Minibinder variants against a CRM domain-containing protein

The target was a CRM domain-containing protein.

Target sequence: MLVWLYERCKEIPMALTKKQIKQLRAMANSLKPLFYVGKNDLTESAVNQADETIEKHELIKCAVQDGSGLTAKEAAAELAEQLNAEVVQSIGNRFVLFRRSRRDDVEHIRLVRE

Starting binder sequence: PPNYHFTDNFDELDEFFTHVVQNVAEYVRSGEGLAIFDAMSERQRRYFLGYLDDYLGDDDDEDDADVRRYRDEAEDYMRRRGLLQ

Modelled complex:
């Protein structure tokens, strides 16, 4: 019952279409990593930093450093879950997350229509 | 063969591999696109194949046809030369 209630209260993520994912992947090609997952995994401080970064930029590229116990796919899934973000791609040691910002003072990404 | 010096640094490897993928048509056309594997270690070659698989994902996007062909040719090249063991 708590699990069912949790699922009802949790905001259903807006699914990105294939065209939107392709758009975001193309935009991400020119990005440099802004956030690194280190040996200490995803600490509360690291997640808070990532939250501020994605709120400012909406689309962020992240990387997993040598010595982390997480693969890039594992780190992407865990961080996306904690941020309520979408995983756009995970390639090699890097991954890309997207989350629409609620701030009015940031440049919002205009997703293409279906 | 070109003077490729491959590092164990993931950021440098990912930057180079991103460049290859973004310019795959030029690498295939120049004849250097498969020779880079001769300069890699077995670990680096396996990493790059995984990188290409990550890039392509599950779908058959027509925009990625060149990268998909390159990935298949790269595996065939490495197997013919005994570079995948």

All structures and outcomes here were computed, and none was measured.

The first variant carried T18→E in binder helix 1, and it ranked higher than the starting design. The threonine had made no stable contact with the target, whereas the glutamate formed a salt bridge with target K61. Its extra length and negative charge probably let it engage a lysine that threonine could not. This variant became the incumbent.

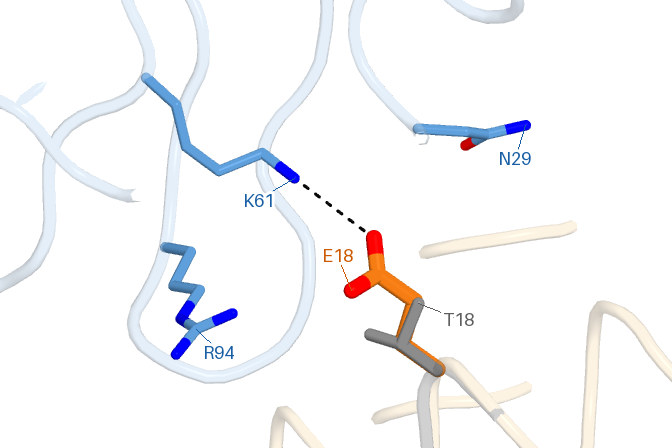
Binder T18→E with target N29, K61 and R94, the old side chain in gray, the new one in orange and the target residues in blue. Throughout, dashed lines are the polar contacts of just the one model drawn; some don't hold up in repeat predictions, and the text doesn't count them.

D11→L in helix 1 and D54→Q in helix 3 together lowered predicted affinity. Binder D11 had formed a salt bridge with target R94, while leucine only grazed target Y36, A63 and R94. Binder Q54 still lay against target I91 and hydrogen bonded to the G92 backbone, but lacked the aspartate's salt bridge to K73. Binder F10 and Y47 also lost their packing against target N93 and G92, respectively. Removing the acids was a likely cause, though the edits could not be judged separately.

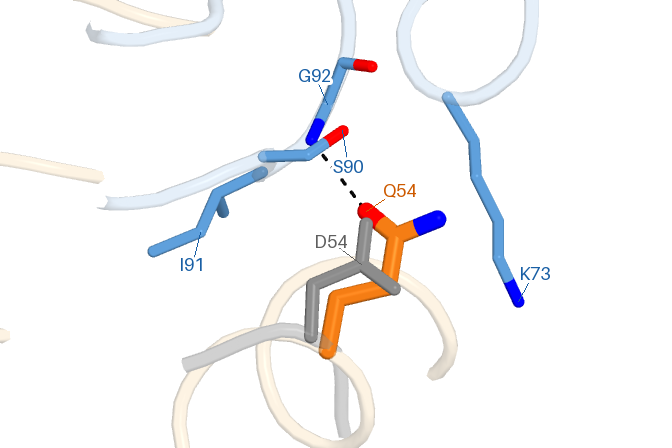
Binder D54→Q with target K73, S90, I91 and G92.

D54→N alone gave a large predicted loss. The complex could not be modelled reliably, so there were no new contacts to inspect. Asparagine is close to aspartate in shape but neutral, which suggested that the charge facing target K73 mattered. Charge alone did not explain why the variant containing glutamine had suffered less.

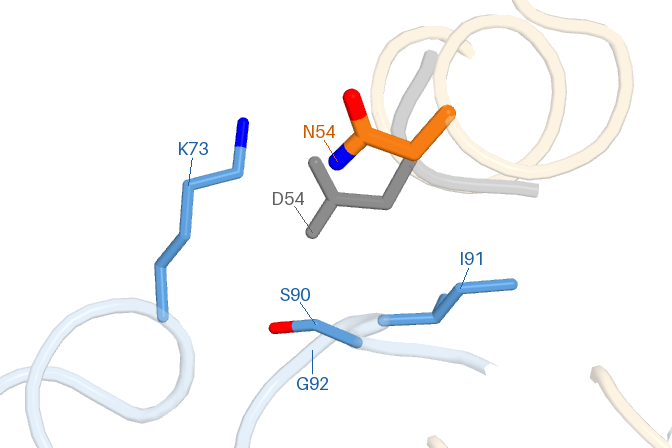
Binder D54→N with target K73, S90, I91 and G92.

With D11→F, the design ranked lower than the incumbent. The ring rested against target Y36 and A63, but the salt bridge to R94 was gone, and binder F10 no longer packed against target N93. The new hydrophobic contact apparently did not repay the loss of the charge pair.

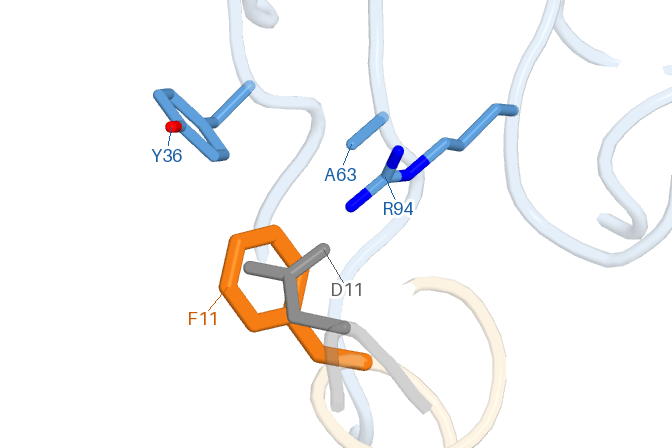
Binder D11→F with target Y36, A63 and R94.

Predicted affinity decreased with D14→H in helix 1. The aspartate had hydrogen bonded to the backbone of target N93 and lain against R94. Histidine contacted target I91 and R94 and still hydrogen bonded to N93, though no longer to its backbone, while binder Y51 lost its packing against target G92. A small acid seemed to fit this target loop better than a ring.

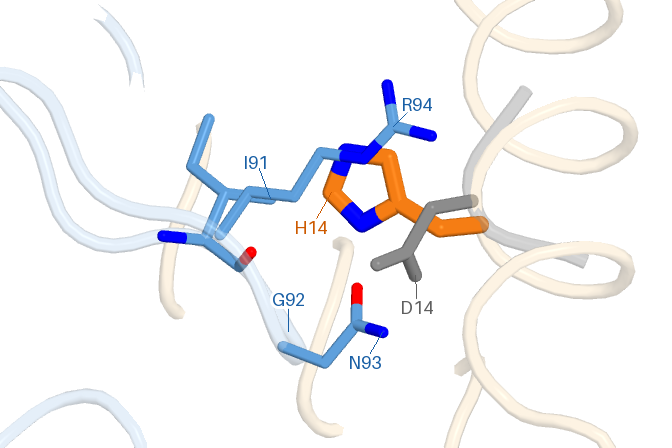
Binder D14→H with target I91, G92, N93 and R94.

The E18→P variant ranked far lower and yielded no dependable binding pose. Proline removed the carboxylate that had paired with target K61. It also lacks the backbone NH needed for helical hydrogen bonding, so it may have distorted helix 1 and displaced the other interface residues along it.

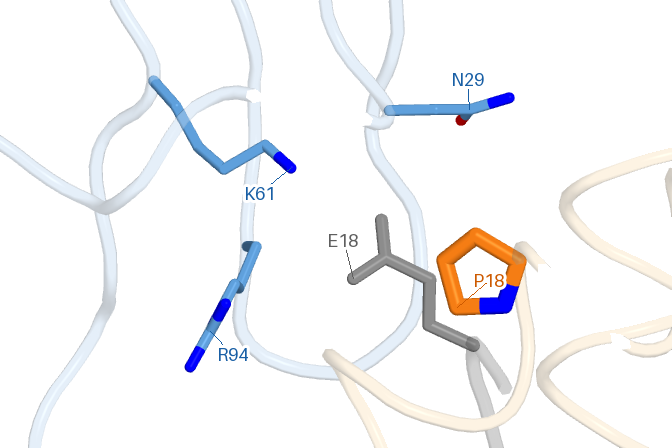
Binder E18→P with target N29, K61 and R94.

Combining D11→L with Y51→V in helix 3 brought a large predicted loss, and the binder's placement became uncertain. In the incumbent, D11 had paired with target R94 and Y51 had covered target I91 and G92. Weakening both helices at once may have been too much, but the share due to each edit was unknown.

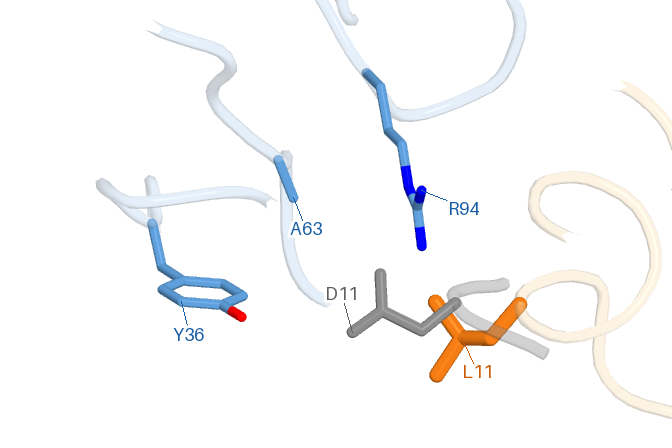
Binder D11→L with target Y36, A63 and R94.

For D14→E, predicted affinity was lower. Glutamate kept the charge and the hydrogen bond to the target N93 backbone, and it lay against G92, N93 and R94. However, binder F10 lost its packing against target N93, as did binder Y51 against G92. The extra methylene probably nudged these neighbours away, suggesting that length mattered here even when charge was preserved.

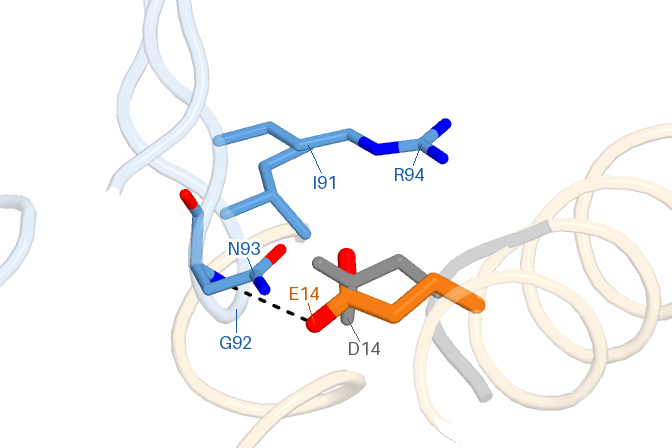
Binder D14→E with target I91, G92, N93 and R94.

E18→Y decreased predicted affinity sharply. The salt bridge to target K61 disappeared, and the tyrosine settled against target A26 and N29 with the binder in a shifted pose. Packing was also lost between binder Y51 and target G92, and between binder D63 and target K22. The bulky ring appeared to find its own site at the expense of the wider interface.

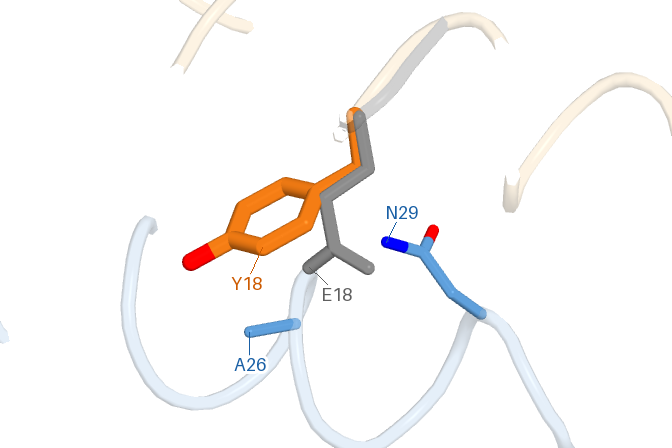
Binder E18→Y with target A26 and N29, the old binder superimposed on the new pose.

D11→H was a predicted loss. In place of the salt bridge to target R94, histidine made only glancing contact with A63, V64, Q65 and R94. Like leucine and phenylalanine, it offered the arginine no negative charge, the simplest reading of the substitutions at this position.

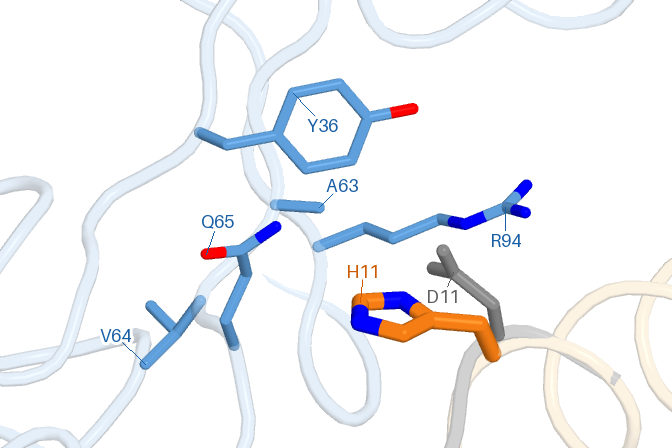
Binder D11→H with target Y36, A63, V64, Q65 and R94.

The variant carrying D54→L ranked far lower, with no trustworthy model of the complex. Leucine might suit target I91, but its side chain could neither pair with K73 nor hydrogen bond to the G92 backbone. Together with the asparagine result, this pointed to a need for the carboxylate.

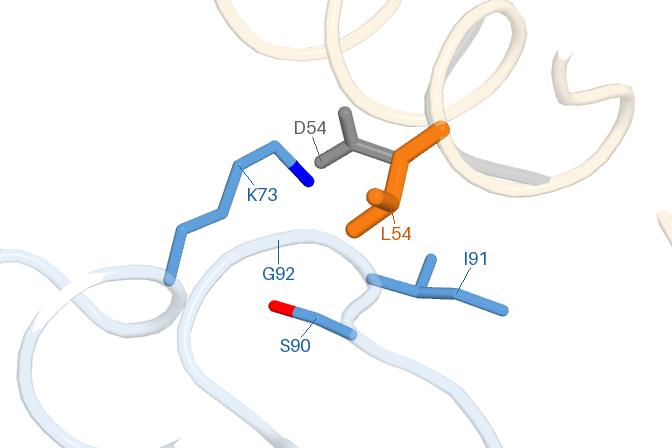
Binder D54→L with target K73, S90, I91 and G92, the variant superimposed on the incumbent's pose.

Predicted affinity was far lower after D14→R, and the binder could not be placed with confidence. A long, positive side chain had replaced the short acid beside target N93 and R94. Crowding and repulsion from R94 were both plausible reasons.

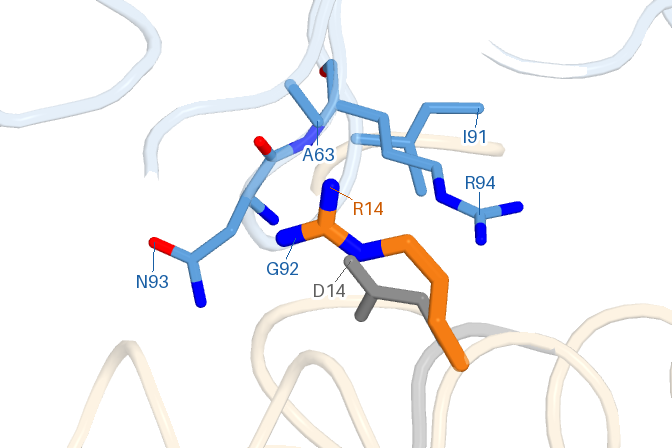
Binder D14→R with target A63, I91, G92, N93 and R94, the variant superimposed on the incumbent's pose.

Y47→H in helix 3 ranked lower. Tyrosine had rested against target G92 and hydrogen bonded to the N93 backbone. Histidine preserved the packing but not the hydrogen bond, probably because it could not reach as far as the tyrosine hydroxyl.

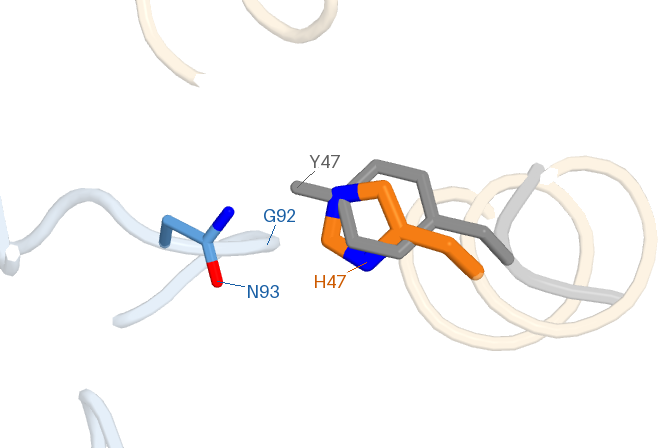
Binder Y47→H with target G92 and N93.

A predicted loss followed Y51→I. Isoleucine still met target I91 but, unlike tyrosine, did not extend to G92. Elsewhere, binder E15 gained a salt bridge to target R94, and binder F17 and E18 gained packing against target I91 and R94, respectively. In exchange, binder D11 lost its salt bridge to R94, and binder F10 and D54 lost their packing against N93 and I91. The broad aromatic ring seemed to seat the binder better than a branched aliphatic side chain.

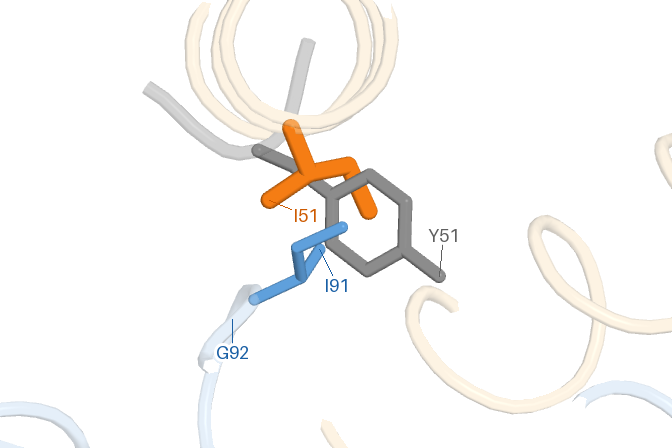
Binder Y51→I with target I91 and G92.

F10→H and D14→V, both in helix 1, decreased predicted affinity greatly and left no reliable pose. Both original residues had contacted target N93, F10 by packing and D14 by a hydrogen bond to its backbone, which a valine side chain cannot make. Earlier results made position 14 a suspect, but neither edit was tested alone. The incumbent still carried only T18→E.

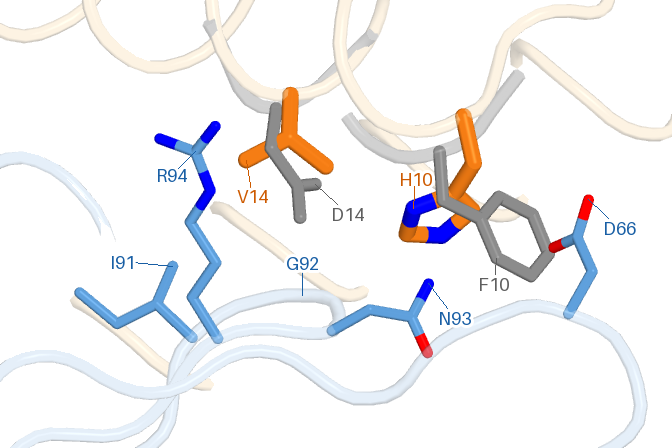
Binder F10→H and D14→V with target D66, I91, G92, N93 and R94, the variant superimposed on the incumbent's pose.

E15→D in helix 1 and D64→Y in helix 4 together gave a predicted gain. In the incumbent, E15 had only brushed target K32 and R94, whereas the shorter D15 formed a salt bridge with R94. Binder D64 had lacked a stable target partner, whereas Y64 hydrogen bonded to target R25. Binder D11 also gained a hydrogen bond to target Y36. Either edit or both could have been responsible, and both passed into the new incumbent.

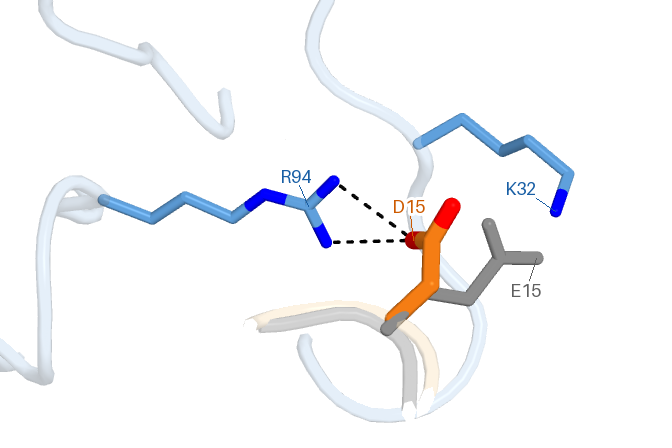
Binder E15→D with target K32 and R94.

With F37→L in helix 2, predicted affinity increased. Neither side chain made lasting contact with the target. Elsewhere, binder D11 lost its hydrogen bond to target Y36, binder D59 lost a salt bridge to target K18, and binder Y47 lost a hydrogen bond to target N93 while keeping the one to its backbone. The contacts did not explain the gain, although an effect on the binder's own fold was possible. The edit was kept.

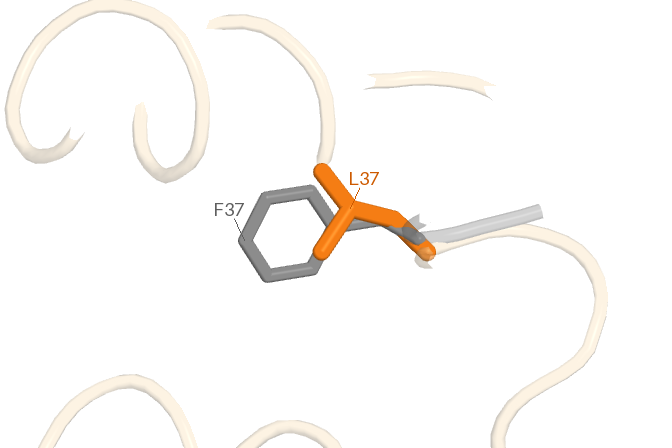
Binder F37→L, with no target residue near enough to be drawn.

The best design overall carried T18→E, E15→D, D64→Y and F37→L. It ranked far higher than the start, and its interface was predicted with confidence. In that model, binder E18 paired with both K61 and R94 of the target, and D15 kept its salt bridge to R94. The hydrogen bond from Y64 to target R25 was not among the final contacts, so its importance remained uncertain.

Final binder sequence: PPNYHFTDNFDELDDFFEHVVQNVAEYVRSGEGLAILDAMSERQRRYFLGYLDDYLGDDDDEDYADVRRYRDEAEDYMRRRGLLQ

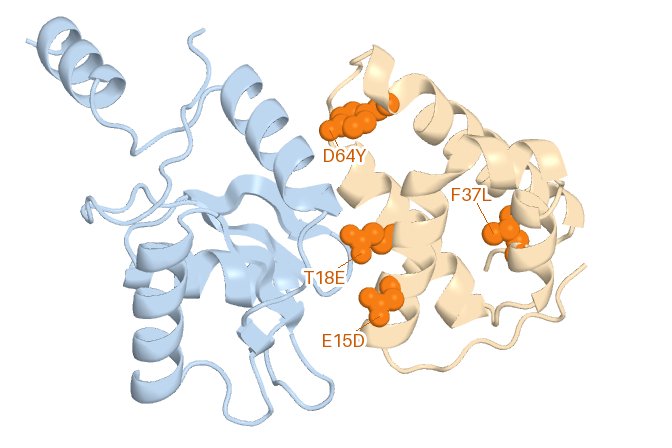
The whole final complex, with the target in pale blue, the binder in pale orange and the side chains that differ from the start as orange spheres.

For this target, the predictions favored acids facing its basic residues, together with a close fit around target I91, G92 and N93. On binder helix 1, that meant aspartates at 11 and 15 for target R94, a glutamate at 18 to reach K61 and R94, and a short aspartate at 14 for the N93 backbone, with F10 packed alongside. On helix 3, they favored tyrosine at 47 to reach the N93 backbone, tyrosine at 51 to span I91 and G92, and aspartate at 54 to engage both K73 and the G92 backbone. Binder Q22 against target N29, Y55 against R25 and I91, and D61 and D63 against K22 completed the modelled interface but were never varied. The predictions disfavored neutral replacements at 11 or 54, a larger or positive residue at 14, proline or tyrosine at 18, and smaller side chains at 47 or 51. New hydrophobic contacts did not make up for a lost salt bridge at 11 or 18.